# Designing a minibinder against a DUF6362 family protein

A tryptophan sits on one of the helices that form this binding site, among methionines, leucines, charged residues and proline-rich loops. The target is a DUF6362 family protein from Rhodobacterales, possibly one domain of it, and the binder is a helical protein of 70 residues. Nothing here is measured in a laboratory: the structures are predicted, and every effect is judged from the computed interface.

Target sequence: MANDWTRAMVADRLDLAADVMRSLPPVRPQGFVSTWPEYTYSFADHVEQEPRMKKPLPSPRMITQADEAMLWLRWMDKDISQILWARANRKAWKGICWAHGVSRATANRRHEYGLAVIVWKLNGRTVPRKRSMEFVIGKTV

Starting binder: SRAELLYLMAVLRLFTSRKGEDARRERDRIEDKYSKLLAKAKSEEEFRRVAAEGIAEAKALVLRVVFENQ

The predicted pose of the binder on its target:
């Protein structure tokens, strides 16, 4: 029995993962790449983006699902995964385009491609290396 | 509760450990550090504070595993 993941379902799971990560204790901006998520979030002040501890803590199941969804981001190039994560954190396209040095059309295409890569892999397919982003996107819902 | 917080740390730690030797080494360091600190906690407040710090370190490792080693 195959899973019928869609790009929207993947996006929803990434949105939930971002919410879970924001509800956990804040990450200190020391030697870790606290700037990676903040960099993809736009030029907003880091303090403004600091997660707040919300009651109650996420359930263990929610944490498990969030970690699984975040590991999907390793299935693609860094610039793609950063766009996905920035959108999951509700960052405006304007800031994403500025941070990545791309047009809105290019950022949107990369975002859709990242979701599609995840859909392919979750549905048990191998992402072809010799096909365009548009082909990969077009074979998903 | 204490069990829920320890479970959350264990789950976060397990998923980050799938990403290579350096991540596993870092996971083991975090676990050792916080196991010792939690064993020394003398109050519920201290336990929760230490656990929150451990969860934050595990969260930082997840973010590093996802974004730094691509």
């Amino acid at each position: 029995m195959a899973n019928d993941w869609t790009r929207a379902m993947v996006a929803d799971r990434l949105d939930l993962a971002a919410d879970v990560m924001r509800s956990l204790p804040p990450v200190r901006p020391q030697g870790f790449v606290s700037t990676w998520p903040e960099y993809t979030y736009s030029f907003a002040d880091h303090v403004e983006q600091e997660p707040r501890m919300k009651k109650p803590l996420p359930s263990p199941r929610m944490i498990t699902q969030a970690d699984e969804a975040m590991l999907w981001l390793r299935w693609m190039d860094k610039d793609i995964s950063q766009i996905l994560w920035a959108r999951a954190n509700r960052k405006a396209w304007k800031g994403i385009c500025w941070a990545h040095g791309v047009s809105r059309a290019t950022a949107n295409r990369r975002h859709e491609y990242g979701l599609a890569v995840i859909v392919w892999k979750l549905n048990g397919r191998t992402v072809p290396r010799k096909r365009s982003m548009e082909f990969v996107i077009g074979k998903t819902v | 509760s204490r069990a829920e917080l320890l479970y959350l740390m264990a789950v976060l730690r397990l998923f980050t450990s799938r990403k290579g030797e350096d991540a596993r080494r870092e996971r083991d360091r975090i676990e050792d550090k916080y196991s010792k600190l939690l064993a020394k906690a003398k109050s519920e407040e201290e336990f929760r504070r230490v656990a929150a710090e451990g969860i934050a370190e595990a969260k930082a490792l997840v973010l590093r595993v996802v974004f730094e080693n691509q």

Each mutant is built on and compared with the template, meaning the best design so far. Replacements are always in the binder.

## Alanine 56 to threonine

What happens when Ala56, which grazes target Val27 from helix 3, grows a branch? The mutant comes out behind in the prediction. It has no reliable placement on the target, so crowding by threonine is only a guess.

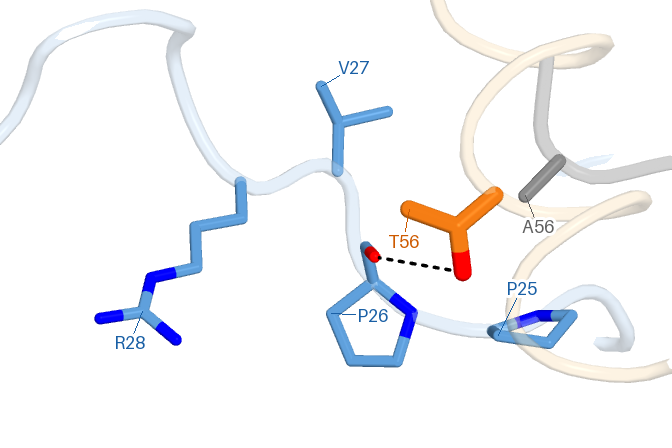
Alanine 56 to threonine near target Pro25 to Arg28, with the old side chain gray, the new one orange and target residues blue. In every panel, a dashed line is a polar contact in that particular model; the description keeps to bonds found in a majority of the models.

## Leucine 8 to aspartate, asparagine 69 to lysine

How do charges fare in place of helix 1's Leu8, which has no steady partner, and loop residue Asn69, which brushes target Arg74? The predicted effect is negative. The model cannot settle on a binding position, and neither replacement can be singled out.

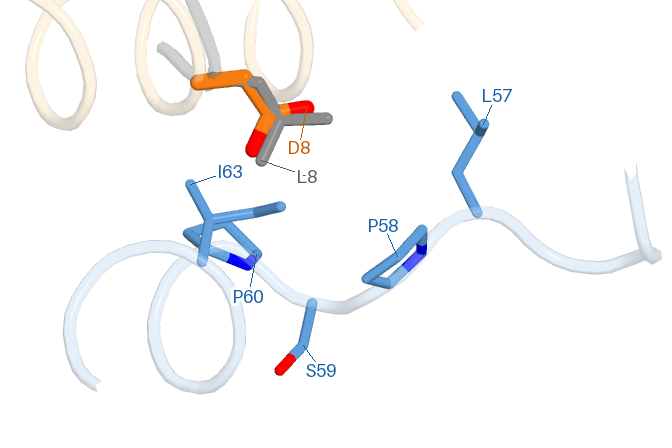
Leucine 8 to aspartate, overlaid on the earlier pose, near target Leu57 to Pro60 and Ile63.

## Leucine 8 to serine

What if the same unengaged leucine becomes small and neutral? Predicted affinity rises sharply, and this mutant becomes the template. The binder shifts, with Ser8 resting against target Leu24 and Pro25. Binder Leu12 gains target Leu24, and binder Phe15 gains target Val20 and Met70, although binder Val66 and Gln70 each give up a contact. The smaller side chain probably lets helix 1 settle onto this nonpolar patch.

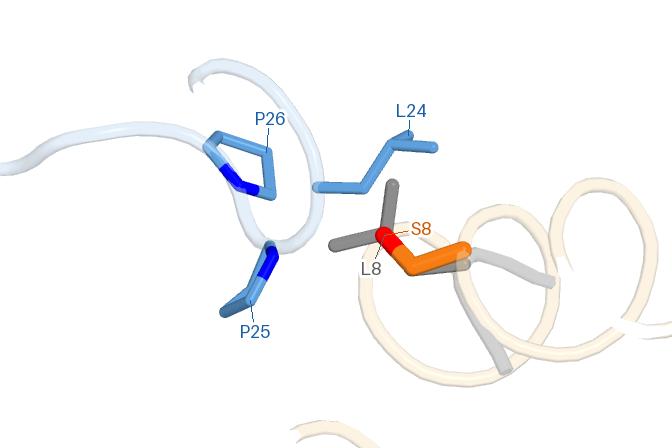
Leucine 8 to serine by target Leu24, Pro25 and Pro26, with the old binder overlaid on the new pose.

## Lysine 19 to tryptophan, glutamine 70 to tyrosine

How do aromatic rings do at these loop positions? Lys19 forms a salt bridge with target Asp67 and touches target Leu71, while Gln70 skims target Arg74. The mutant underperforms in silico. Trp19 keeps only Leu71, and Tyr70 still just skims Arg74. The binder moves and loses nonpolar contacts with target Met21, Leu24 and Ile63, which may outweigh those it gains.

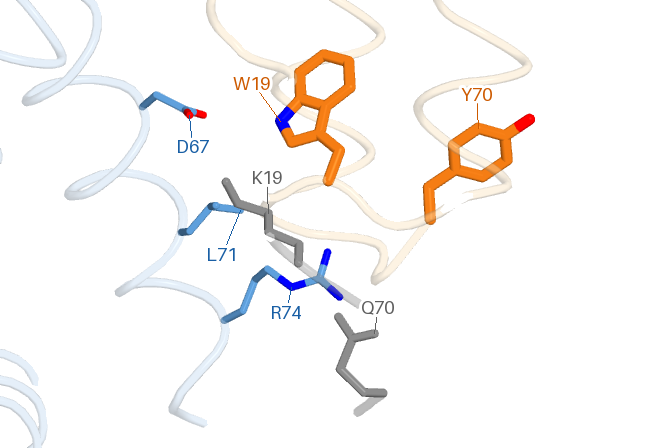
Lysine 19 to tryptophan and glutamine 70 to tyrosine, with target Asp67, Leu71 and Arg74.

## Lysine 19 to leucine, valine 66 to isoleucine

What if Lys19 trades its salt bridge for leucine while Val66, lying on target Leu73 from helix 3, lengthens? The pair is predicted to stabilize the complex, and both enter the template. Leu19 only grazes target Leu71 and Arg74. Ile66 keeps Leu73 and adds target Met70, which binder Val62 lets go. The extra carbon plausibly fills that nonpolar spot better, but neither replacement is tested alone.

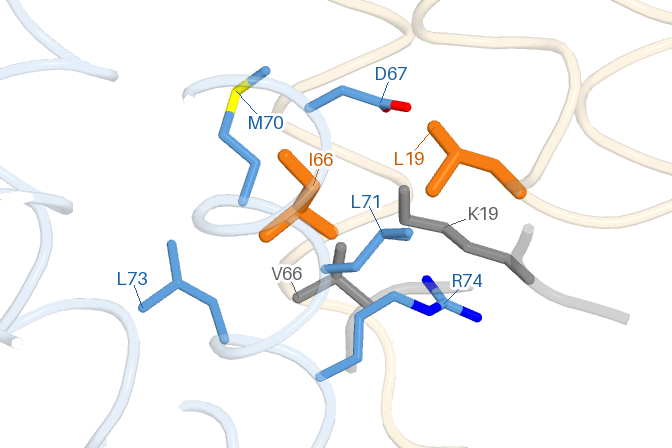
Valine 66 to isoleucine and lysine 19 to leucine, with target Asp67, Met70, Leu71, Leu73 and Arg74.

## Isoleucine 55 to valine

What does trimming one carbon do to Ile55, which rests on target Pro25 from helix 3? Predicted affinity falls. Valine still touches the proline, but the binder shifts, suggesting that the longer side chain sets a better spacing.

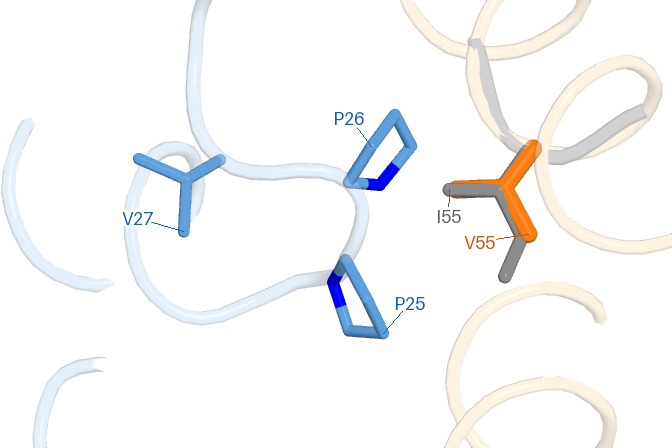
Isoleucine 55 to valine beside target Pro25, Pro26 and Val27.

## Leucine 12 to valine, isoleucine 66 to methionine

Leu12 in helix 1 covers target Met21 and Leu24, and Ile66 covers target Met70 and Leu73, so what follows from reshaping both? The mutant comes out behind in the prediction. Met66 extends to target Trp85, but Val12 loses Met21 and scarcely reaches Leu24. The thinner packing at position 12 is a possible cause.

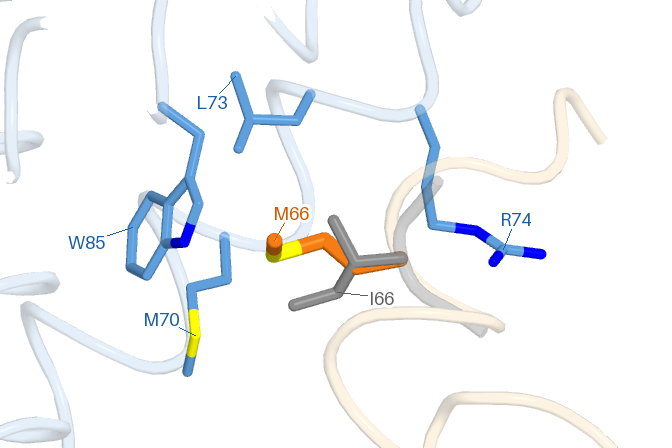
Isoleucine 66 to methionine among target Met70, Leu73, Arg74 and Trp85.

## Leucine 61 to alanine

What comes of shrinking Leu61, a helix 3 residue with no steady target contact? The predicted effect is strongly negative. Alanine makes no contact either, while binder Leu63 loses target Met21 and binder Leu19 gains target Leu71. Leu61 may support the binder's own fold and so position its neighbors.

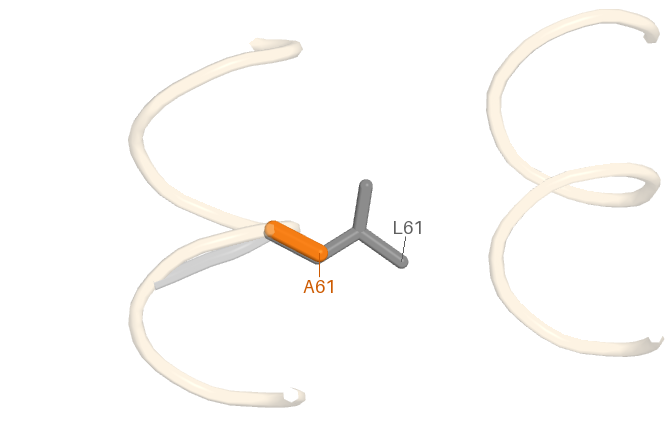
Leucine 61 to alanine, with no target residue close enough to draw.

## Leucine 5 to glutamate

How does a charge fare in place of Leu5, which touches target Pro25 from helix 1? The prediction is essentially unchanged, and the template stays. Glu5 has no lasting partner, so the leucine's contact seems dispensable.

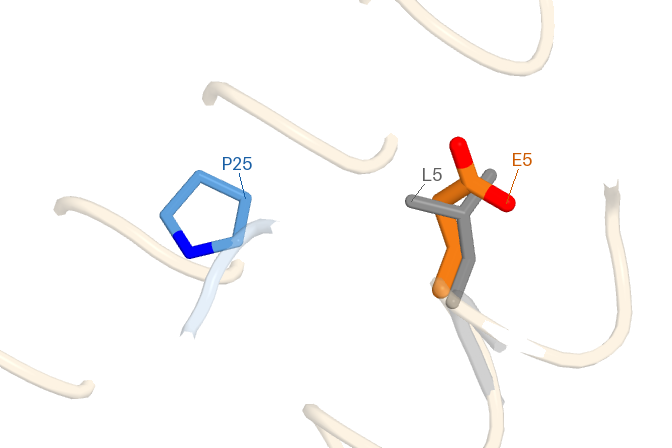
Leucine 5 to glutamate near target Pro25.

## Arginine 18 to methionine

What if loop residue Arg18, which pairs with target Asp67 and leans on target Leu71, becomes nonpolar? The mutant underperforms badly in silico. Met18 keeps Leu71 without the salt bridge, and helix 1 loses contacts with target Leu57 and Ile63. That loosening may matter, and this result alone does not show that a positive charge is needed.

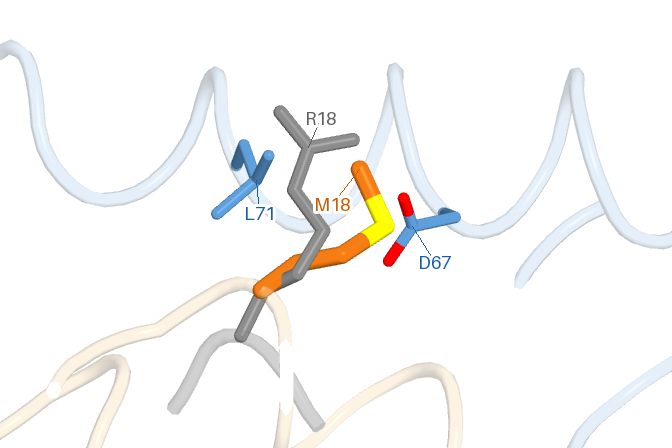
Arginine 18 to methionine beside target Asp67 and Leu71.

## Leucine 63 to tyrosine, isoleucine 66 to aspartate

In helix 3, Leu63 touches target Met21 and Trp85, and Ile66 touches target Met70 and Leu73; how do polar groups fare here? Predicted affinity falls steeply. No dependable pose emerges. Burying a carboxylate or a larger ring in this greasy patch is likely to be costly, and either could be responsible.

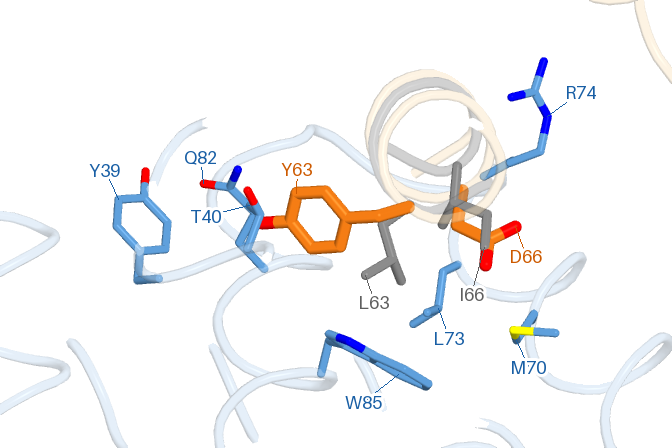
Leucine 63 to tyrosine and isoleucine 66 to aspartate, overlaid on the earlier pose, near target Met70, Leu73 and Trp85.

## Glutamate 53 to leucine, asparagine 69 to leucine

What do leucines bring to helix 3's Glu53 and the loop's Asn69, neither of which steadily touches the target? They are predicted to destabilize the complex considerably. Leu53 finds no partner and Leu69 just brushes target Arg74. The contacts do not explain the drop.

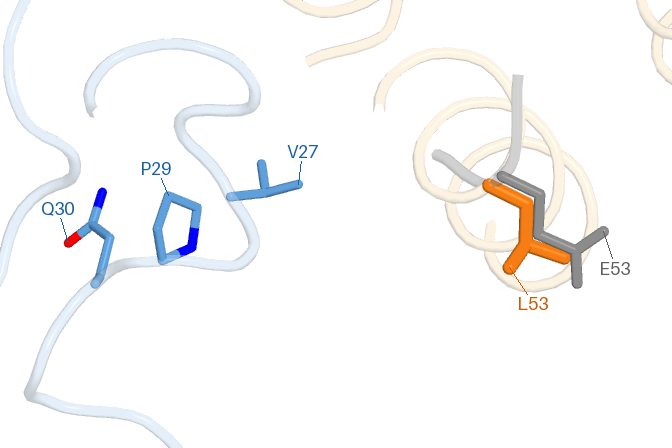
Glutamate 53 to leucine near target Val27, Pro29 and Gln30.

## Tyrosine 7 to leucine, valine 65 to aspartate

Tyr7 in helix 1 lies on target Leu57 and Ile63 and hydrogen bonds to the backbone of target Pro58. Val65 in helix 3 bonds to target Arg74 through its own backbone. What happens when both change? The mutant comes out far behind in the prediction. Leu7 retains only Leu57. Salt bridges form from Asp65 to Arg74 and from binder Glu68 to target Lys78, but apparently cannot offset the missing ring, if that is the cause.

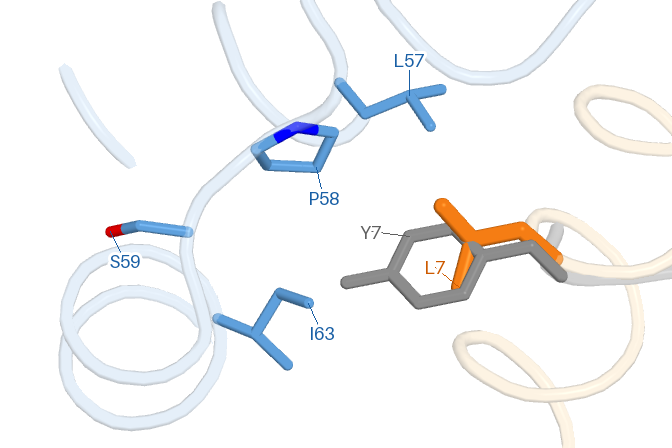
Tyrosine 7 to leucine near target Leu57, Pro58, Ser59 and Ile63.

## Tyrosine 7 to phenylalanine, valine 65 to lysine

With the same starting contacts, what if Tyr7 loses only its hydroxyl and Val65 turns positive? This mutant outperforms the template in silico and replaces it. Phe7 packs against target Leu57, Pro58 and Ile63, while Lys65 preserves the backbone bond to target Arg74. The ring appears to matter more than the hydroxyl, though the gain belongs to the pair.

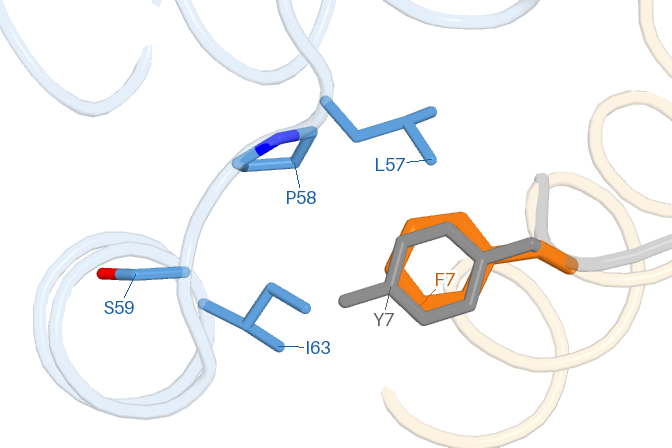
Tyrosine 7 to phenylalanine near target Leu57, Pro58, Ser59 and Ile63.

## Glutamate 4 to leucine, alanine 52 to serine

Glu4 in helix 1 touches target Pro26 and Leu57 and pairs with target Lys54, while Ala52 in helix 3 meets target Pro29. What does swapping their polarities do? The predicted effect is neutral, so neither is kept. Leu4 moves to target Pro25, Ser52 grazes Pro26, and binder Ala56 gains Pro26. These loop contacts look interchangeable.

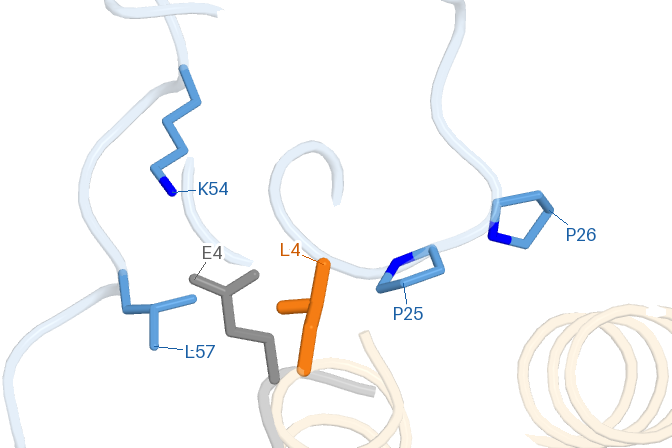
Glutamate 4 to leucine among target Pro25, Pro26, Lys54 and Leu57.

## Phenylalanine 15 to tryptophan

How does a larger ring fare in place of helix 1's Phe15, which nestles among target Val20, Met21, Ile63, Asp67 and Met70? Predicted affinity drops. Trp15 keeps those partners and adds target Leu24 and a hydrogen bond to Ile63's backbone, yet binder Leu12 and Val62 both lose Met21. The bulkier ring probably displaces its neighbors.

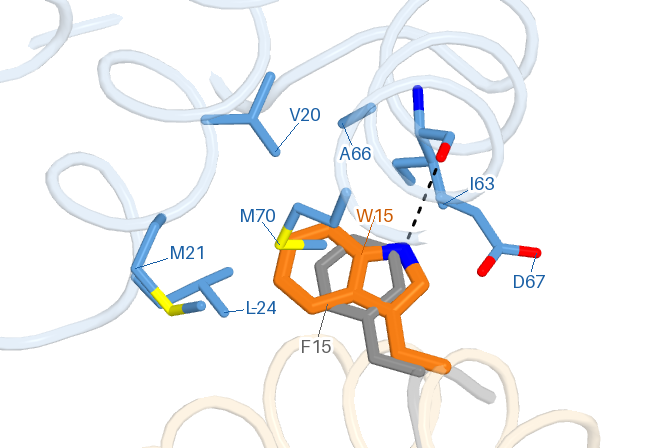
Phenylalanine 15 to tryptophan among target Val20, Met21, Leu24, Ile63, Asp67 and Met70.

## Leucine 5 to aspartate, arginine 18 to glutamate

What if both Leu5, on target Pro25, and Arg18, on target Asp67 and Leu71, become acidic? The mutant draws level in the prediction, leaving the template in place. Asp5 barely reaches Pro25, and Glu18 keeps Leu71 despite sitting near the like-charged Asp67. A lost salt bridge therefore seems insufficient to explain methionine's result, and position 18 may simply prefer a polar residue.

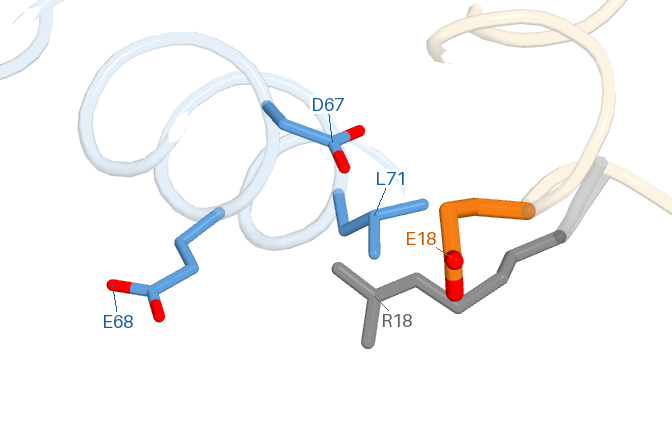
Arginine 18 to glutamate near target Asp67, Glu68 and Leu71.

## Serine 8 to aspartate, valine 62 to alanine

Ser8 rests on target Leu24 and helix 3's Val62 on target Met21, so what comes of charging one and shortening the other? The predicted effect is large and negative. Asp8 keeps Leu24 and pairs with target Arg52, but Ala62 loses its contact. The binder shifts, and helix 1 gives up contacts with target Met21, Leu57 and Ile63. Lost packing seems to outweigh the new salt bridge.

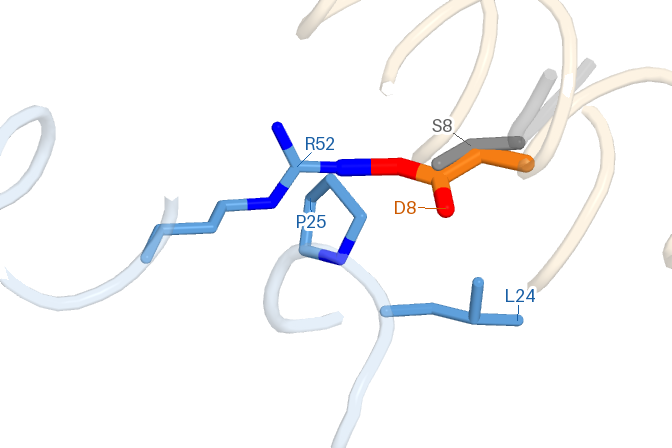
Serine 8 to aspartate by target Leu24, Pro25 and Arg52, with the old binder overlaid on the new pose.

## Valine 11 to methionine, leucine 12 to tryptophan

What does extra bulk do in helix 1, where Val11 touches target Leu24 and Ile63 and Leu12 touches target Met21 and Leu24? It is predicted to destabilize the complex greatly. Both positions keep their partners, but the binder shifts. Despite new contacts from helix 3, binder Phe7 loses target Pro58 and binder Phe15 loses target Val20 and Ile63. The larger side chains probably prop helix 1 away.

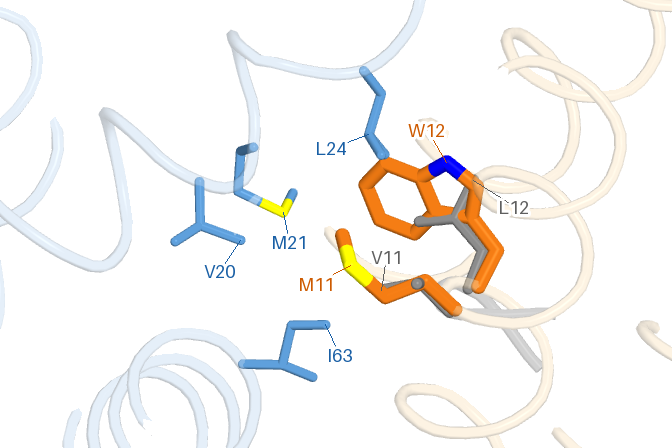
Valine 11 to methionine and leucine 12 to tryptophan among target Val20, Met21, Leu24 and Ile63.

## The final design

The best design overall carries tyrosine 7 to phenylalanine, leucine 8 to serine, lysine 19 to leucine, valine 65 to lysine and valine 66 to isoleucine. It comes out far ahead of the starting binder in the prediction, with a confidently modelled interface.

Final binder: SRAELLFSMAVLRLFTSRLGEDARRERDRIEDKYSKLLAKAKSEEEFRRVAAEGIAEAKALVLRKIFENQ

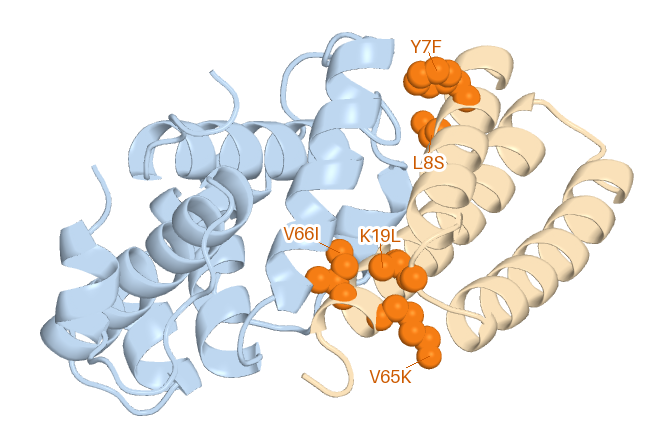
The final complex, with the target pale blue, the binder pale orange and side chains that differ from the start as orange spheres.

## What this target wants from a binder

The predictions favor closely fitted nonpolar packing around target Met21, Leu24, Ile63 and Met70. On the binder's helix 1, that means an aromatic ring at position 7, a small neutral residue at 8, mid-sized aliphatic residues at 11 and 12, and phenylalanine at 15.

On helix 3, they favor isoleucine at 55 and 66 and keeping Leu61, Val62 and Leu63. Binder Phe67 lies against target Trp85, and binder Lys59 and Gln70 hydrogen bond to the target's backbone, though none of these is tested alone. Positions 4, 5 and 52 appear tolerant, and position 18 seems to suit a charged residue better than methionine.

The predictions discourage oversized side chains in the packed center, trimming residues that already fit, adding leucines where they find no partner, and trading nonpolar contacts for salt bridges.